Target, a Hemerythrin family protein from Rhodocyclales (the sequence may be one domain of it): MPENFKPLQWTDELATGVDVIDKQHKMLINILNDANRCFRDRGDRELQKKVIDDLLSYTVYHFDTEEELMETSGLGDISPDDELKHIHEHRAFTGKAREYQSAVHDGNSIDYESVFSFLNGWLVNHVMGTDKKLGAFLNSK

Starting binder, a minibinder of 66 residues: NLRKLLMKVMNKFEDAVEDGASIEELEKIEEQLKEVYEEHVDDEEDEEVYEKFLRIMMYQFRRYLQ

In silico complex, binder last:
Amino acid sequence: MPENFKPLQWTDELATGVDVIDKQHKMLINILNDANRCFRDRGDRELQKKVIDDLLSYTVYHFDTEEELMETSGLGDISPDDELKHIHEHRAFTGKAREYQSAVHDGNSIDYESVFSFLNGWLVNHVMGTDKKLGAFLNSK
Amino acid sequence: NLRKLLMKVMNKFEDAVEDGASIEELEKIEEQLKEVYEEHVDDEEDEEVYEKFLRIMMYQFRRYLQ
């Protein structure tokens, strides 16, 4: 979709029903949007480095929060394939995000529309699918 | 391990922000982050982990002040 690279907006349809996950998703959207605007507006290189570093750091922290919840809730004992899929999605995203981070730090140009279409689309799909499934499991306990 | 302890402090910080805590309360939690790091630091990787948590905490501080 030609406009899926534009800044995201939180809507209640994104809610997983787990307070810590939902508050972190809102913050992640804020950080993603700050990075979006920086690259859209051709911010200087130091600012571009800063926003991508903030984004990756918060993403890792957020994924660690979800993975801790999976561990303490025992998801892997009941649904090992669901746990494996969820962790796989986290590792795939962080791998890709690290590629973007390295390109920015090396001074390489990035394709703003392509990168943010990917980041926005991935986040929404992950939240609406895999994170909601985790939320349903956690709320069934 | 250090990462899990720092995560707990960061979660506490995020709860405090959501609850409208004072600047003084948030600064106290930032001190707790440093104290946990200083008590458990072992190598350069631990320093990098701490720096990443401090970065995201400072991001939220900046947003809180807007």
């Amino acid at each position: 979709m030609p406009e899926n690279f534009k800044p995201l907006q939180w809507t209640d349809e994104l809610a997983t029903g787990v307070d810590v996950i939902d508050k972190q998703h809102k913050m992640l959207i804020n950080i993603l949007n700050d990075a979006n605007r920086c690259f859209r507006d051709r911010g200087d290189r130091e600012l571009q480095k800063k926003v991508i570093d903030d984004l990756l750091s918060y993403t890792v922290y957020h994924f660690d929060t979800e993975e801790e919840l999976m561990e303490t809730s025992g998801l892997g004992d009941i649904s090992p394939d669901d746990e494996l899929k969820h962790i796989h999605e986290h590792r795939a995203f962080t791998g890709k995000a690290r590629e973007y981070q390295s390109a920015v730090h090396d001074g390489n140009s990035i394709d703003y529309e392509s990168v943010f279409s990917f980041l926005n689309g991935w986040l929404v799909n992950h939240v609406m699918g895999t994170d909601k499934k985790l939320g349903a499991f956690l709320n069934s306990k | 391990n250090l990462r899990k302890l720092l995560m707990k402090v960061m979660n506490k910080f995020e709860d405090a922000v959501e609850d409208g805590a004072s600047i003084e309360e948030l600064e106290k939690i930032e001190e707790q982050l440093k104290e946990v790091y200083e008590e458990h630091v072992d190598d350069e990787e631990d320093e990098e982990v701490y720096e990443k948590f401090l970065r995201i905490m400072m991001y939220q501080f900046r947003r809180y002040l807007q």

Every structure and every binding effect described below was computed from models, not measured, and is to be read as a prediction.

## Step 1: E14Q/D15E

The first edits fell on neighboring positions in helix 1 of the binder. E14 hydrogen-bonded to the target's Q24, Y58 and Y61 and also lay against both tyrosines, while D15 formed a salt bridge with the target's K23. E14Q removed a negative charge at nearly constant size; D15E kept the charge and lengthened the side chain. E14Q/D15E was expected to weaken binding by a wide margin. The model no longer settled on a dependable placement of the binder, so there were no new contacts to read. The loss of charge at position 14 may have mattered, but the pair cannot be separated here. The starting design remained the current lead.

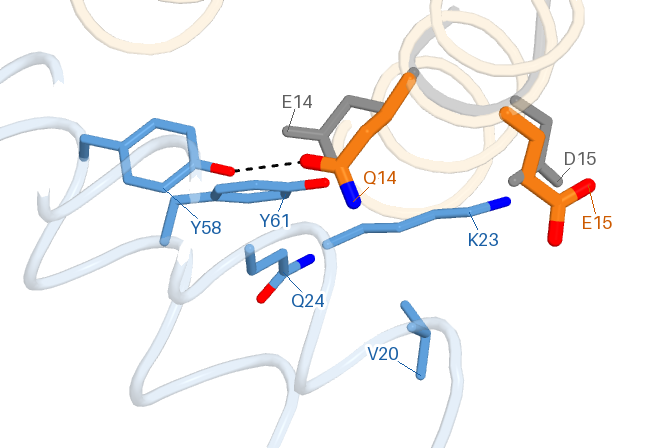
Close-up of E14Q/D15E near the target's V20, K23, Q24, Y58 and Y61, with the old side chains in gray, the new ones in orange and the target's residues in blue. Throughout, dashed lines are the polar contacts of just the one model drawn; the text goes by what most predictions agree on, which may be fewer bonds.

## Step 2: N11Q

N11, one turn before E14 in helix 1, hydrogen-bonded to the target's Q24 and Y61. The edit kept the amide group and lengthened the side chain. For the binder carrying N11Q, association with the target was predicted to be favored over the current lead, a plain gain. Q11 gave up both hydrogen bonds and instead rested against Y61. The likely reason is that the longer side chain offered more surface to the tyrosine ring. E18 of the binder also came near the target's D19, a pairing of like charges that did not cancel the gain. N11Q was carried forward as the new current lead.

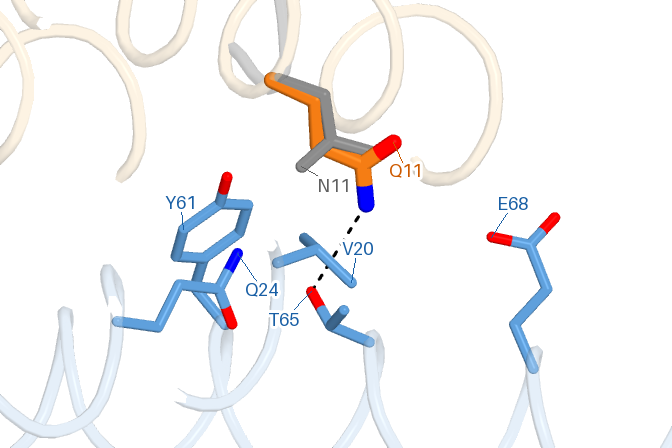
Close-up of N11Q with the target's V20, Q24, Y61, T65 and E68.

## Step 3: D15Q

D15 in helix 1 still held its salt bridge with the target's K23. The edit replaced the acid with a neutral, slightly longer amide. Introducing D15Q into the binder left its predicted affinity for the target about unchanged. Q15 hydrogen-bonded to K23 in place of the salt bridge. A polar partner for the lysine was apparently enough at this position, with no full charge required. The current lead stayed as it was, with D15.

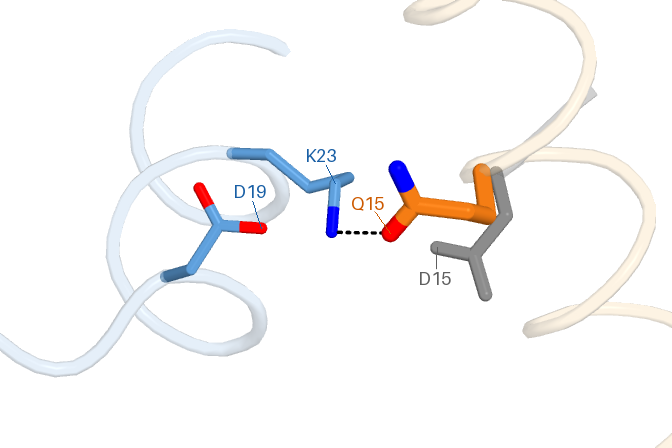
Close-up of D15Q with the target's D19 and K23.

## Step 4: K4W/E18R

Two separate positions in helix 1 changed together. K4, near the start of the helix, made only marginal contact with the target's E71. E18, further along, formed a salt bridge with K23 and sat close to the like-charged D19. K4W/E18R severely weakened predicted binding. W4 hydrogen-bonded to the target's E68, and R18 paired with D19 but now faced K23 with the same charge. That repulsion may have contributed, as may the exchange of a charged lysine for a bulky aromatic, and the two effects cannot be told apart. Neither edit was kept.

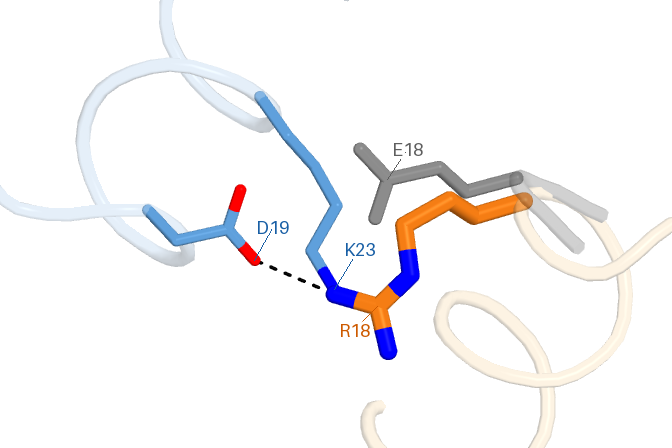
Close-up of E18R with the target's D19 and K23.

## Step 5: E14R

This edit returned to E14, with its hydrogen bonds to the target's Q24, Y58 and Y61 and its packing against the two tyrosines. Arginine reversed the charge and added length. The E14R variant was predicted to bind the target far less avidly than the current lead. No trustworthy pose emerged, so the new side chain's contacts are unknown. A larger, positively charged group probably could not take over the role of the compact acid. E14 was retained.

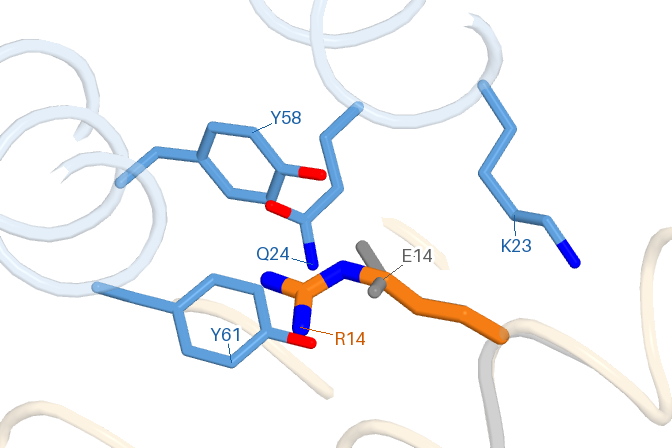
Close-up of E14R, laid onto the earlier design's pose, with the target's K23, Q24, Y58 and Y61.

## Step 6: M10W/E18S

M10, in the middle of the helix 1 contact surface, packed against the target's Y61. E18 kept its salt bridge with K23 and its proximity to D19. The edits put a large aromatic ring at position 10 and a short, uncharged side chain at position 18. For the M10W/E18S variant, predicted binding probably deteriorated greatly. The modeled complex was again too uncertain to yield contacts. Tryptophan may have been too bulky for the space beside Y61, but the loss of the acid at position 18 came with it, so the cause remains open. The current lead was unchanged.

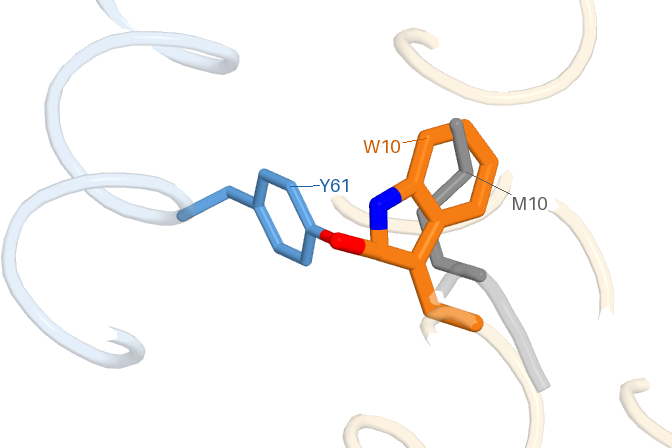
Close-up of M10W with the target's Y61.

## Step 7: E18Q

Here E18 was edited alone, from an acid that bridged to the target's K23 and crowded D19 to a neutral amide of similar size. E18Q was expected to leave binding about as it was. Q18 hydrogen-bonded to both D19 and K23. The weaker attraction to the lysine was perhaps offset by relief from the like charge of the aspartate. The edit was not carried forward, and E18 remained in the current lead.

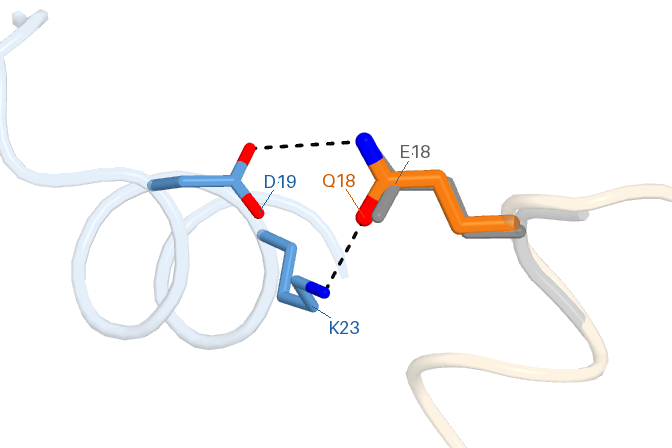
Close-up of E18Q with the target's D19 and K23.

## Step 8: Q11N/K52E

Q11N restored the asparagine of the starting design in place of the glutamine that lay against the target's Y61. K52E reversed the charge of a helix 3 residue that only grazed the target's S57. For the binder carrying Q11N/K52E, association with the target was predicted to be about on par with the current lead. N11 hydrogen-bonded to Y61, and E52 touched S57 as lightly as the lysine had. The binder's R55 lost its salt bridge with the target's D54, while E18 no longer crowded D19. These changes may have balanced out, though the contacts do not settle it. Q11 and K52 stayed.

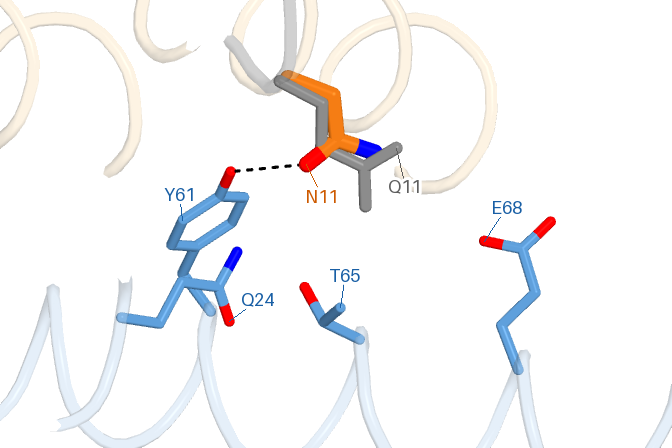
Close-up of Q11N with the target's Q24, Y61, T65 and E68.

## Step 9: F53Q

F53, in helix 3, packed its aromatic ring against the target's Y61. Glutamine replaced that ring with a flexible polar chain. Introducing F53Q into the binder left its predicted affinity for the target about the same. Q53 made only slight contact with Y61, and E18 moved out of the range of D19. Since most of the contact at position 53 was given up at little predicted cost, the phenylalanine ring probably contributed modestly. The current lead kept F53.

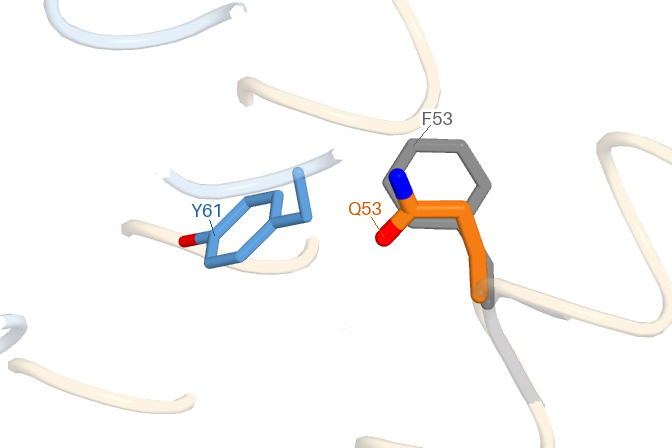
Close-up of F53Q with the target's Y61.

## Step 10: F53N

The same phenylalanine, packed against the target's Y61, was next exchanged for asparagine, a shorter amide than glutamine. F53N weakened predicted binding, a plain loss. N53 hardly reached Y61. Elsewhere, K4 of the binder gained a salt bridge and packing with the target's E68, and M7 shifted from Y61 toward T65; E14 lost its packing on Y58. The loss of contact around the tyrosines is a plausible cause, but Q53 had touched Y61 just as lightly, so the contacts at this position do not explain the difference. F53 was retained.

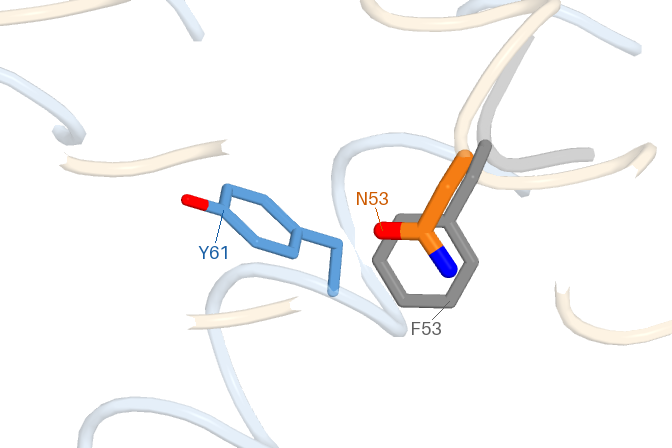
Close-up of F53N with the target's Y61.

## Step 11: F53W

A third edit at position 53 kept the aromatic character that F53 presented to the target's Y61 but enlarged the ring system. The F53W variant was predicted to bind the target about as well as the current lead. W53 still packed against Y61. The binder's M7 gained contact with T65 and its Q11 with V20, whereas E14 lost its packing on Y58 and R55 its packing on D53. The larger aromatic was evidently tolerated, with gains and losses that may have offset each other. F53 stayed in place.

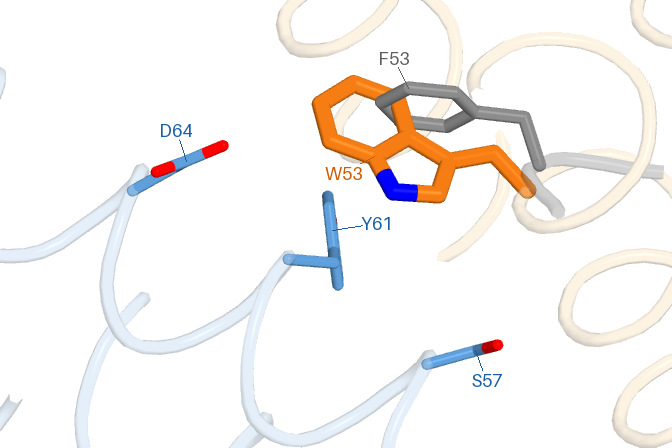
Close-up of F53W with the target's S57, Y61 and D64.

## Step 12: R3K/Q60N

R3, near the start of helix 1, formed a salt bridge with the target's D64; Q60, in helix 3, packed against the target's M27. Both edits were conservative, one keeping the positive charge and the other shortening an amide. For the R3K/Q60N variant, predicted binding probably persisted nearly unchanged. K3 kept the salt bridge and also packed on D64, while N60 scarcely met M27. M7 gained contact with T65, and the binder's Y59 lost its packing on D34. The preserved charge at position 3 likely helped to hold the interaction steady. Neither edit was adopted.

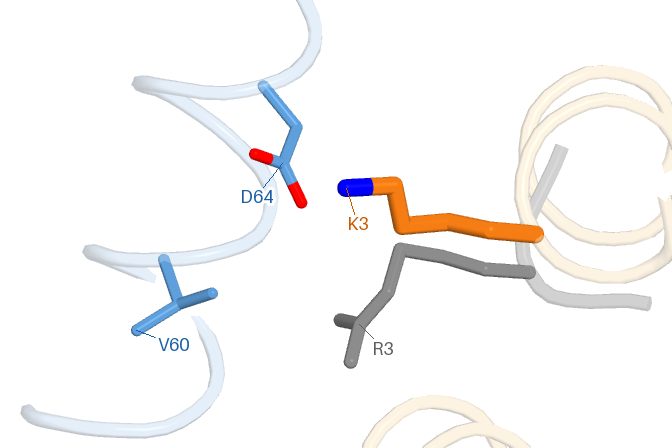
Close-up of R3K with the target's V60 and D64.

## Step 13: K52Y

K52 in helix 3 made only passing contact with the target's S57. Tyrosine brought in a large aromatic side chain with a hydroxyl group. K52Y was expected to weaken binding, a plain loss. Y52 in fact gained contacts: it packed on S57 and Y61 and hydrogen-bonded to their backbone. At the same time, R55 lost its packing on the target's D54, and Y59 lost its packing on D34 while gaining some on D54. The bulk of the new ring may have disturbed these neighbors, although the contacts alone do not prove it. K52 was kept.

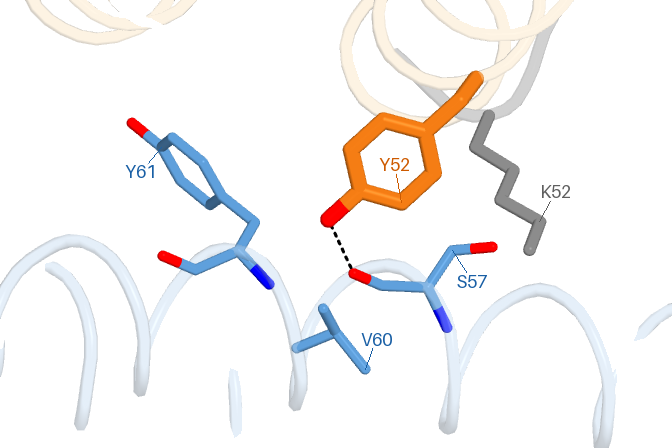
Close-up of K52Y with the target's S57, V60 and Y61.

## Step 14: E14A

Alanine at position 14 removed most of the side chain that hydrogen-bonded to the target's Q24, Y58 and Y61 and packed against the tyrosines. For the binder carrying E14A, association with the target was predicted to be strongly disfavored relative to the current lead. The model again offered no reliable arrangement of the two chains. A small nonpolar side chain cannot form the hydrogen bonds of the glutamate, which is the likeliest reason for the loss. E14 remained in the current lead.

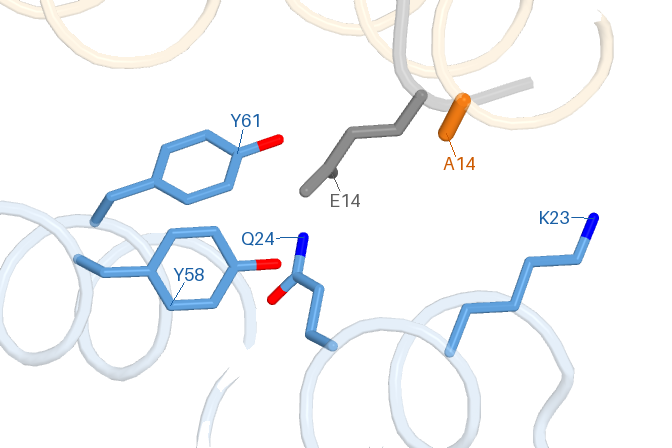
Close-up of E14A with the target's K23, Q24, Y58 and Y61.

## Step 15: I56Y

I56, on helix 3, packed against the target's S57, Y58 and Y61. The edit replaced a compact, branched hydrophobic residue with a larger aromatic bearing a hydroxyl. Introducing I56Y into the binder sharply decreased its predicted affinity for the target. Y56 still packed on Y58 and Y61 but lost S57. Around it, E14 lost its packing on Y58 and R55 its packing on D53, while M7 gained T65. The side chain was probably too large for this spot. The current lead kept I56.

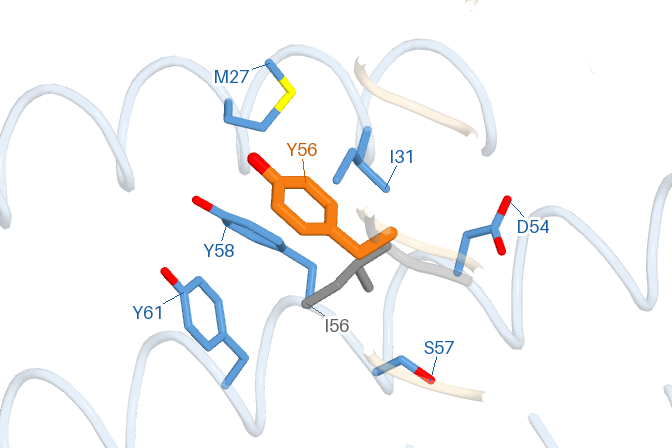
Close-up of I56Y with the target's M27, I31, D54, S57, Y58 and Y61.

## Step 16: E18K/R63K

E18 in helix 1 bridged to the target's K23 close to D19, and R63 in helix 3 packed on the target's N30. The first edit reversed a charge; the second preserved one. E18K/R63K weakened predicted binding, a plain loss. K18 formed a salt bridge with D19 in place of the one with K23, and K63 formed one with D34. Giving up the acid beside K23 may account for the loss, but the edit at position 63 cannot be excluded. Both original residues were retained.

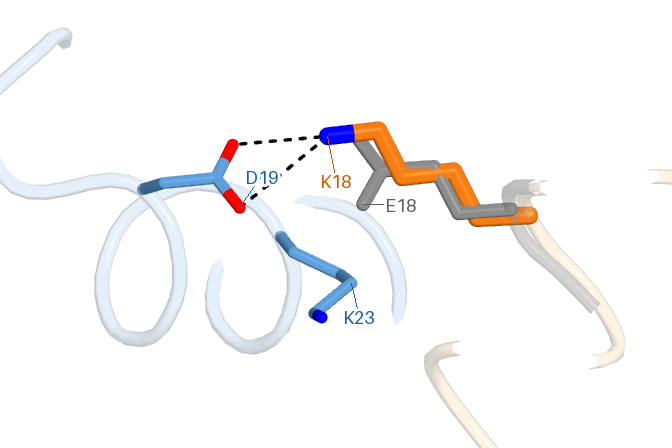
Close-up of E18K with the target's D19 and K23.

## Step 17: V49L/K52S

Both edits lay in helix 3. V49 had no steady contact with the target, and K52 only brushed S57. Leucine slightly enlarged a hydrophobic side chain, while serine replaced a long charged one with a short polar one. The V49L/K52S variant was predicted to bind the target more avidly than the current lead, a plain gain. S52 hydrogen-bonded to S57, L49 remained without steady target contact, and E18 no longer crowded D19. The small hydroxyl at position 52 may suit the serine opposite, but the share due to V49L is unknown. Both edits were carried forward, giving a current lead with N11Q/V49L/K52S.

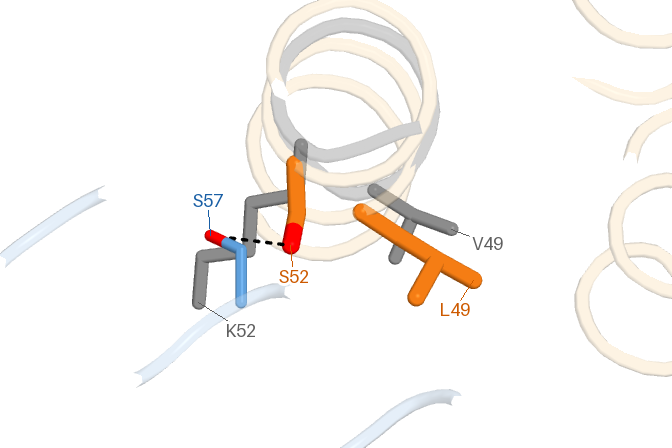
Close-up of V49L/K52S with the target's S57.

## Step 18: M7R

M7, in helix 1, packed against the target's Y61, D64, T65 and E68. Arginine exchanged its nonpolar side chain for a longer, positively charged one. For the M7R variant, predicted binding probably deteriorated, a plain loss. R7 formed a salt bridge with E68 and still packed on Y61, but the contacts with D64 and T65 were gone. R55 also lost its salt bridge with D53, and Y59 its packing on D34. The new charge pair apparently did not repay the lost packing. M7 was retained.

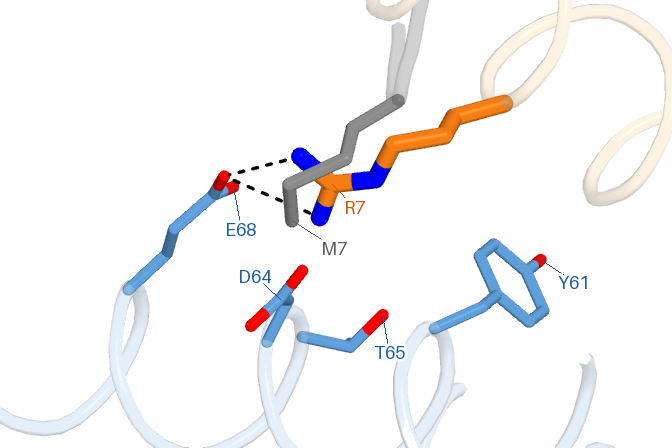
Close-up of M7R with the target's Y61, D64, T65 and E68.

## The resulting design

The best design overall was therefore the one carrying N11Q/V49L/K52S, predicted to bind far better than the starting binder.

Final binder: NLRKLLMKVMQKFEDAVEDGASIEELEKIEEQLKEVYEEHVDDEEDEELYESFLRIMMYQFRRYLQ

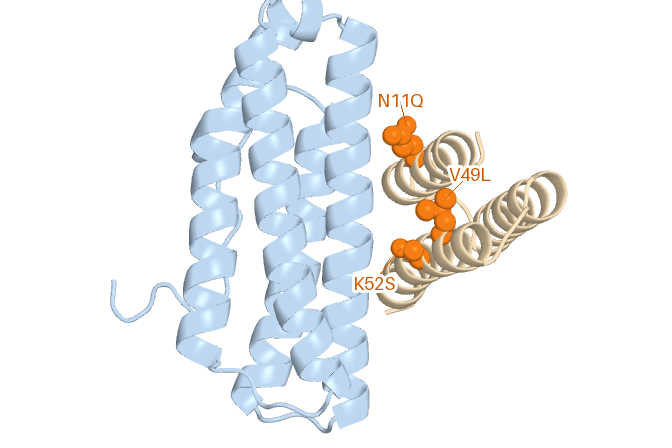
The whole final complex, with the target in pale blue, the binder in pale orange and the side chains that differ from the start shown as orange spheres.

## What this target favors in a binder

The predictions favor a binder whose helices 1 and 3 close around the target's Y58 and Y61. E14 was the most clearly demanding position: arginine and alanine each brought a large predicted loss on their own, and glutamine did so alongside D15E. A glutamate that can both hydrogen-bond and pack is favored there. I56 calls for a compact hydrophobic side chain, since tyrosine was strongly disfavored. M7 is better left nonpolar, and M10 probably is too, though its only edit was coupled to another.

Position 53 is more permissive. Phenylalanine, tryptophan and glutamine were predicted to be nearly equivalent, and only asparagine was worse. At position 11, glutamine outperformed asparagine when tested alone, yet reverting it together with K52E cost little, so that preference is tentative. At position 52, a small polar residue looks promising beside S57 and a bulky tyrosine does not, but serine was tested only with V49L.

Charge should complement the target. Near K23, the binder's positions 15 and 18 accept either an acid or a neutral amide; positive residues at 18 accompanied losses, always with a second edit. A positive residue at position 3 suits D64, and R55 lies well placed for D53 and D54. Above all, the predictions advise against trading established packing around the tyrosines for a new charge pair or a larger ring, because added contacts did not reliably bring better predicted binding.